# A nanobody against a Mut7-C domain protein: reading the interface

The starting design is a nanobody that lays its CDR3 along a strand of its target, a ubiquitin Mut7-C domain-containing protein from Chloroflexota, while its other loops and framework lean toward a neighboring helix. All structures and verdicts on binding here are predictions, and none has been checked by experiment.

Target: MKIYLGGHLNFYHPQKGNWLAVELESPARLTEILQAAGIPLGEVHLVVINGEQVDLQEAMISAEAEVKLYPAVGGGK

Starting design: EVQLQASGGGLVQPGGSLRLSCAASGIIFSGNLMSWYRQAPGKQREVVATISSDGSTKYQDSVEGRFTISRDMAKNTVYLQMNSLKPEDTAVYFCNALVYSGVLRQYWGQGTQVTVSS

Predicted structure:
């Protein structure tokens, strides 16, 4: 499966792409997937899984999930 | 090639303790996130404890305060100390490595049975 890295999140992608490739046999915490890929959790504001917004800290990712991540928009200065 | 070998399971009475070990080969632990998962009969495999490359840890709510994940970098081994065991902790326990190398992949050890019964 692949995780979409919206907005400036793609700057953290090791290969500069908008999609992080992930192979899962069992569900994993999204926070752990992001940590292993080097994506700062504090930069992720919106998590959409199968078209529904979920809390980053509660998100479990399965091999069939459609996952999109977005940063905060228009953050302060 | 990554290989993980889990051991240390067994039969224990409620309130007892066990220590699981996961020895790794073909990987250097310094850059990898390691976890323990468990699977009870008829249930989905679930993450129990994780230790990140920086040494930070996270636990499932049901085991926090009772289980401790740790790492011995010299032995390339991850441990799960399980205290105050309950019947509901009965499961096959698996160690896991989450490794990024162009693709983020899970690597699994063989399961070790933990049974908590009177």

Residues are numbered sequentially along each chain, not by an antibody scheme. The nanobody's L104 pairs its backbone with target A21 and E23, R105 forms a salt bridge with target E23, and Q106 hydrogen bonds to the backbone of target E25 and S26. The nanobody's L33, T50 and L98 rest on the helix, at target E32, I33 and A36.

All substitutions are in the nanobody, and each design is compared with the incumbent, the best design so far.

## The side facing the helix

Problem: What do S53G and T57I, both in CDR2, do to the starting design?

Solution: They give a better predicted binder, which becomes the incumbent. Neither position touches the target steadily, before or after. Elsewhere, L33 gains packing on target A36, and K58 no longer sits near the like charge of target R29. Less repulsion may explain the gain, though neither substitution can be credited alone.

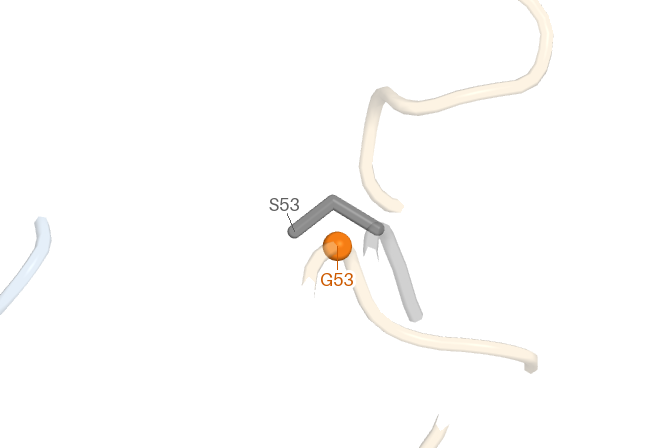
S53G, with no target residue near enough to draw; close-ups show old side chains in gray, new ones in orange and target residues in blue. Each close-up shows one of several predicted models, with close polar atoms joined by dashes; the discussion ignores those that don't recur across predictions.

Problem: How does the incumbent take I28T in CDR1 with L98Y in CDR3?

Solution: The pair is computed to be unfavorable and is dropped. Position 28 stays clear of the target. Y98 keeps leucine's packing on target E32 and A36 and adds a hydrogen bond to E32, as does framework Y37. However, T50 loses its hold on that glutamate, and V47 leaves target R29. New hydrogen bonds do not guarantee a net gain.

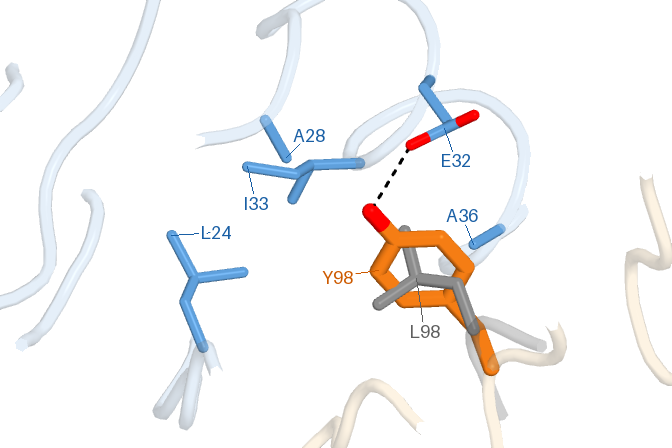
L98Y beside target L24, A28, E32, I33 and A36.

Problem: What if L98Y comes with G31F in CDR1 instead?

Solution: This design is a better predicted binder, and both substitutions are carried forward. The same exchange occurs around target E32, where a tyrosine can both pack and donate a hydrogen bond. Now N32 also bonds to the backbone of target A36, and L104 packs on target A37. F31 makes no steady contact, but replacing a flexible glycine may help position its neighbor N32.

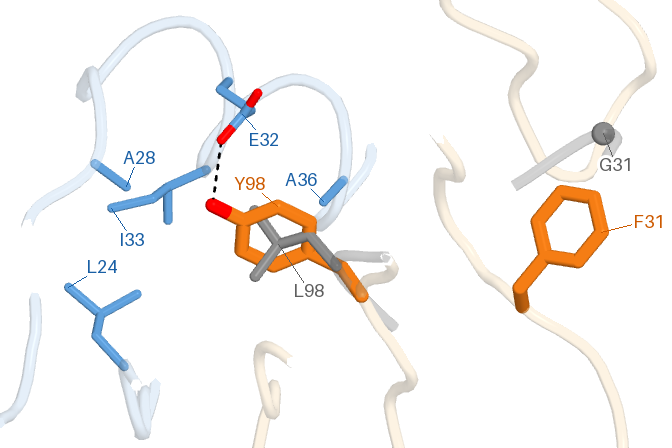
L98Y and G31F, with target L24, A28, E32, I33 and A36.

Problem: What follows from two glycines in CDR1, F31G and N32G?

Solution: The change is predicted to be harmful. Position 31 remains out of contact, while G32 loses asparagine's hydrogen bond and packing at target A36. L104 trades target A37 for I33, and W108 loses a backbone bond to target E25. Both the missing amide and a looser loop could contribute.

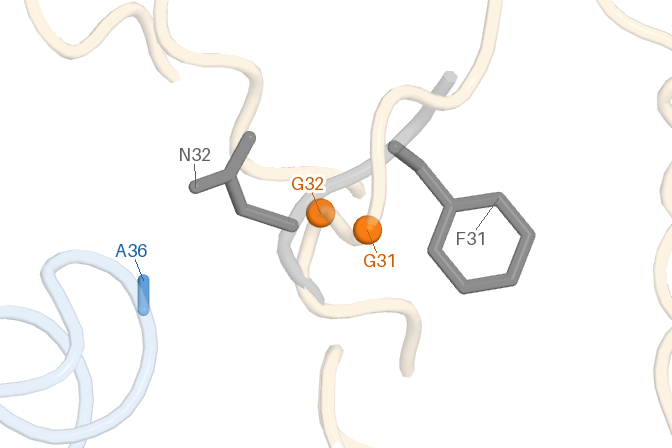
N32G and F31G near target A36.

Problem: How do L33A and S35R, further along CDR1, fare?

Solution: They make a poorer predicted binder. A33 still packs on target A36, and R35 forms a salt bridge with target E32, which serine only grazed. Y100 also gains contacts with target Q15. Yet Y37 loses its bond to E32, and Q106 loses its backbone pairing with target E23 and packing on L24. The salt bridge seems to come at the expense of the existing fit.

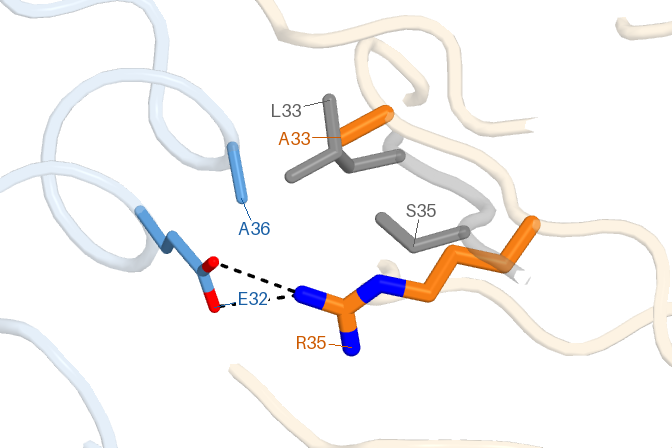
L33A and S35R with target E32 and A36.

## CDR3 and the target's strand

Problem: Can CDR3 accommodate Y98V with L104Y?

Solution: The pair is computed to be strongly unfavorable, and no reliable pose emerges. In the incumbent, Y98 holds the helix while L104 packs between target V22, A36 and A37. Valine cannot supply the bond to target E32, and tyrosine may be too large for leucine's place, but both explanations are inferences.

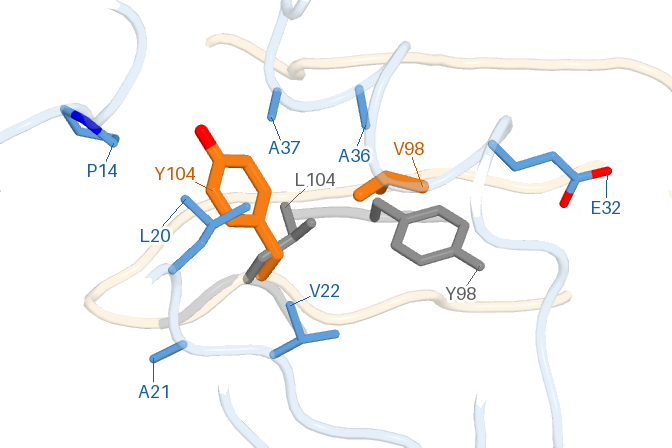
L104Y and Y98V among target P14, L20, A21, V22, E32, A36 and A37.

Problem: What about G102L and R105K, also in CDR3?

Solution: This design is a poorer predicted binder. L102 only brushes target Q15 and A21, adding little over glycine. K105 still packs on target E23 but loses the salt bridge, and W108 stops packing on target E25. Lysine keeps the charge, yet may lack the reach and bonding geometry of arginine.

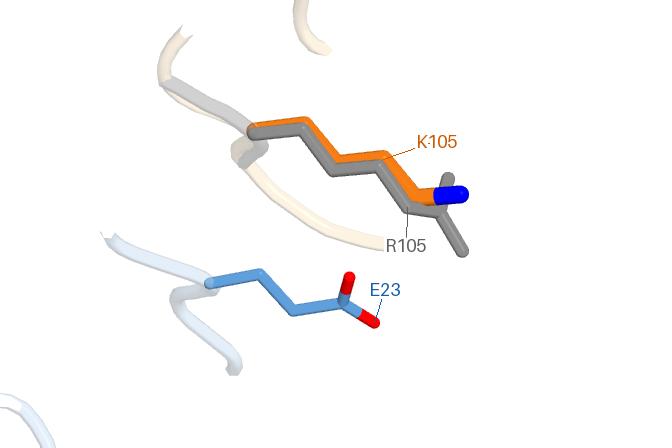
R105K beside target E23.

Problem: What happens with Y98A, L104I and R105H together?

Solution: They are predicted to be very harmful, leaving the binding pose uncertain. Alanine removes the ring and hydroxyl that met target E32, isoleucine reshapes the side chain against target V22, and mostly neutral histidine is a weak partner for target E23. Their shares of the loss cannot be separated.

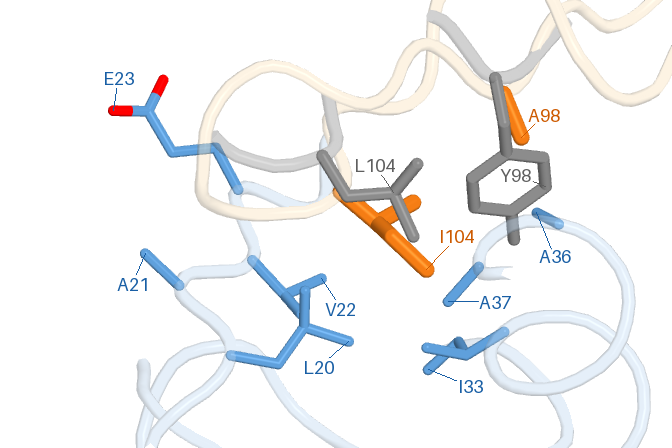
L104I and Y98A, laid onto the incumbent's pose, with target L20, A21, V22, E23, I33, A36 and A37.

Problem: Where do N96T and L104M leave CDR3?

Solution: The substitutions are computed to be unfavorable. M104 keeps leucine's backbone bonds and packing partners, while T96 gives up a faint contact with target E32. S35 gains a bond to that glutamate, but Y98 loses its own, and Q106 slips from target E23 and L24. Methionine appears to fit locally, with the losses falling elsewhere.

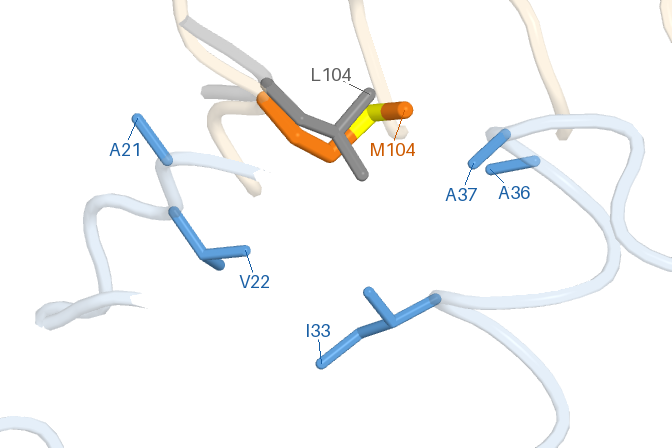
L104M against target A21, V22, I33, A36 and A37.

Problem: What comes of N32F in CDR1 with V103Q in CDR3?

Solution: A much poorer predicted binder results. F32 loses the bond and packing at target A36, as G32 did. V103 lay across target A21, V22 and E23, whereas Q103 packs only on A21 and hydrogen bonds to E23. This stretch of strand may suit a compact nonpolar side chain, though the loss at position 32 could also account for the result.

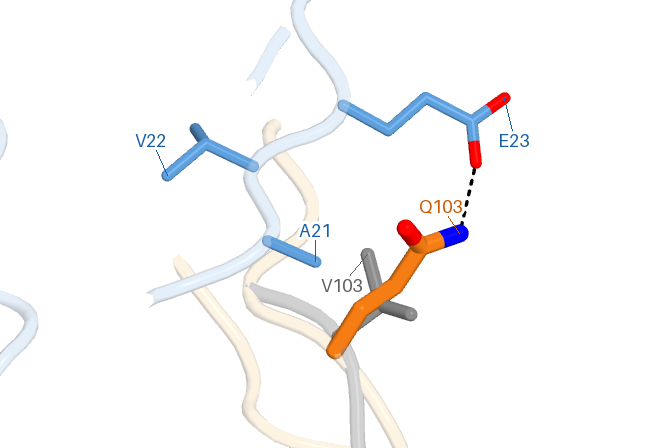
V103Q over target A21, V22 and E23.

Problem: How does Y98A pair with L104Y?

Solution: The combination is predicted to be severely harmful, and the complex cannot be placed with confidence. As with Y98V and L104Y, the side chain bonding to target E32 is gone and a bulky ring replaces the leucine between strand and helix. Either change could be responsible.

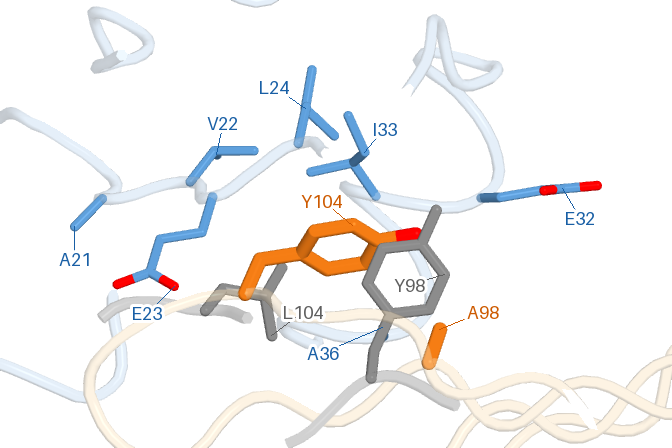
L104Y and Y98A with target A21, V22, E23, L24, E32, I33 and A36.

## Across the three loops

Problem: What is the effect of L33N in CDR1 with Y100F in CDR3?

Solution: It is computed to be highly unfavorable. N33 still packs on target A36 and F100 on target P14, so the local contacts explain little. Elsewhere, N32 loses its bond to target A36, and Y98 lets go of target E32. A polar residue at 33 may unsettle the packing against the helix, but the missing hydroxyl at 100 cannot be excluded.

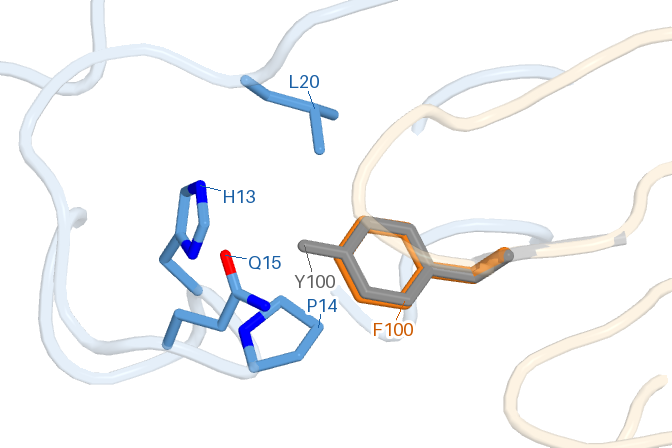
Y100F near target H13, P14, Q15 and L20.

Problem: Do S56G and K58S in CDR2, with V99I in CDR3, make a difference?

Solution: They are predicted to be harmless but no real help, so the incumbent stays. None of these positions has a steady target contact before or after, which may explain the tolerance. W108 loses its backbone bond to target E25 at no evident cost.

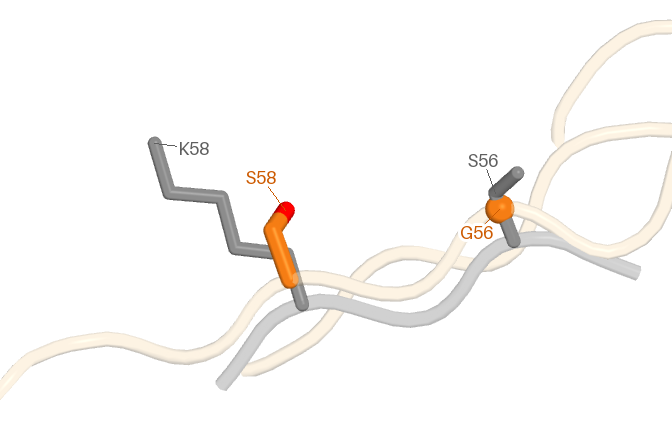
S56G and K58S, with no target residue close enough to draw.

Problem: How do N96V and Q106Y, toward the two ends of CDR3, fare?

Solution: The design is a far poorer predicted binder, with no dependable pose. N96 only skimmed target E32, but Q106 paired with target E23, packed on L24 and bonded to the backbone of E25 and S26. A rigid ring probably cannot reproduce that arrangement, although N96V may contribute.

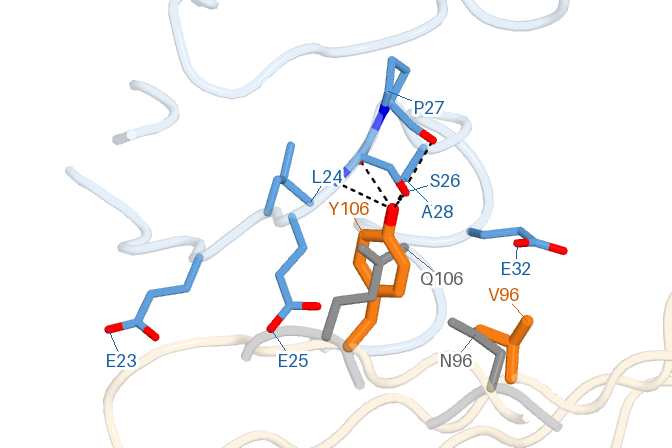
Q106Y and N96V with target E23, L24, E25, S26, P27, A28 and E32.

Problem: What do Y98I, L104K and Q106E do in CDR3?

Solution: They are computed to be deeply unfavorable, again without a trustworthy pose. Isoleucine cannot hydrogen bond to target E32, and lysine brings charge to a nonpolar patch. Glutamate lacks glutamine's side-chain donor and would sit near acidic target E23 and E25. Each is a plausible cause.

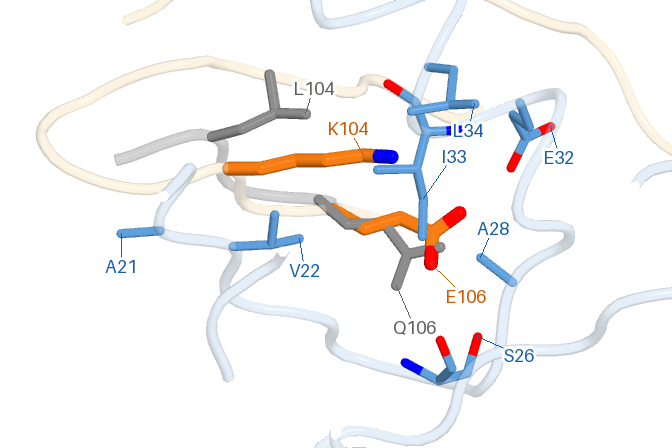
L104K and Q106E, laid onto the incumbent's pose, with target A21, V22, S26, A28, E32, I33 and L34.

Problem: What about I28T, F29D and S30G in CDR1?

Solution: The three are predicted to be helpful, and this design becomes the incumbent. None of the positions contacts the target steadily, and the only contact change is the loss of W108's backbone bond to target E25. The contacts therefore do not explain the gain, which may come from the loop's shape. I28T also appeared in a poorer design, so its own role is unresolved.

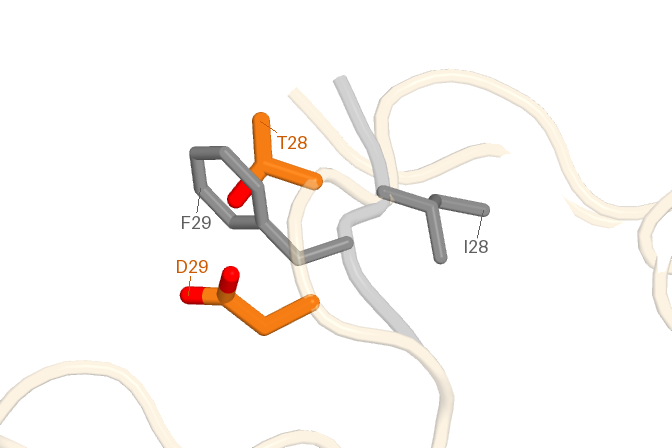
I28T and F29D, with no target residue within drawing range.

## What this target wants

The best design carries I28T, F29D, S30G, G31F, S53G, T57I and L98Y. It is a far better predicted binder than the start, and its interface is modelled with confidence.

Final design: EVQLQASGGGLVQPGGSLRLSCAASGITDGFNLMSWYRQAPGKQREVVATISGDGSIKYQDSVEGRFTISRDMAKNTVYLQMNSLKPEDTAVYFCNAYVYSGVLRQYWGQGTQVTVSS

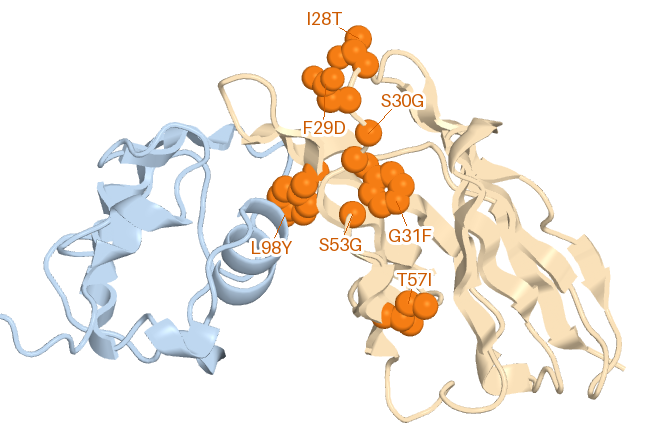
The final complex, with the target in pale blue, the nanobody in pale orange and side chains that differ from the start as orange spheres.

Along the target's strand, the predictions favor a CDR3 that pairs backbone to backbone through L104 and Q106. They favor compact nonpolar side chains at 103 and 104, arginine at 105 for target E23, and glutamine at 106 for the backbone of target E25 and S26. The nanobody's Y100 and W108 flank this stretch, on target P14 and E25.

On the helix, the favored arrangement has tyrosines at 37 and 98 donating hydrogen bonds to target E32, with asparagine at 32 bonding to the backbone of target A36 and leucine at 33 packing beside it.

The predictions argue against bulk or charge at 104, losing the amides at 32 and 106, replacing Y98, and adding a salt bridge that displaces existing contacts. Because substitutions always came in groups, these are preferences inferred from combinations. The most promising room for change lies in CDR1 and CDR2, at positions that do not touch the target.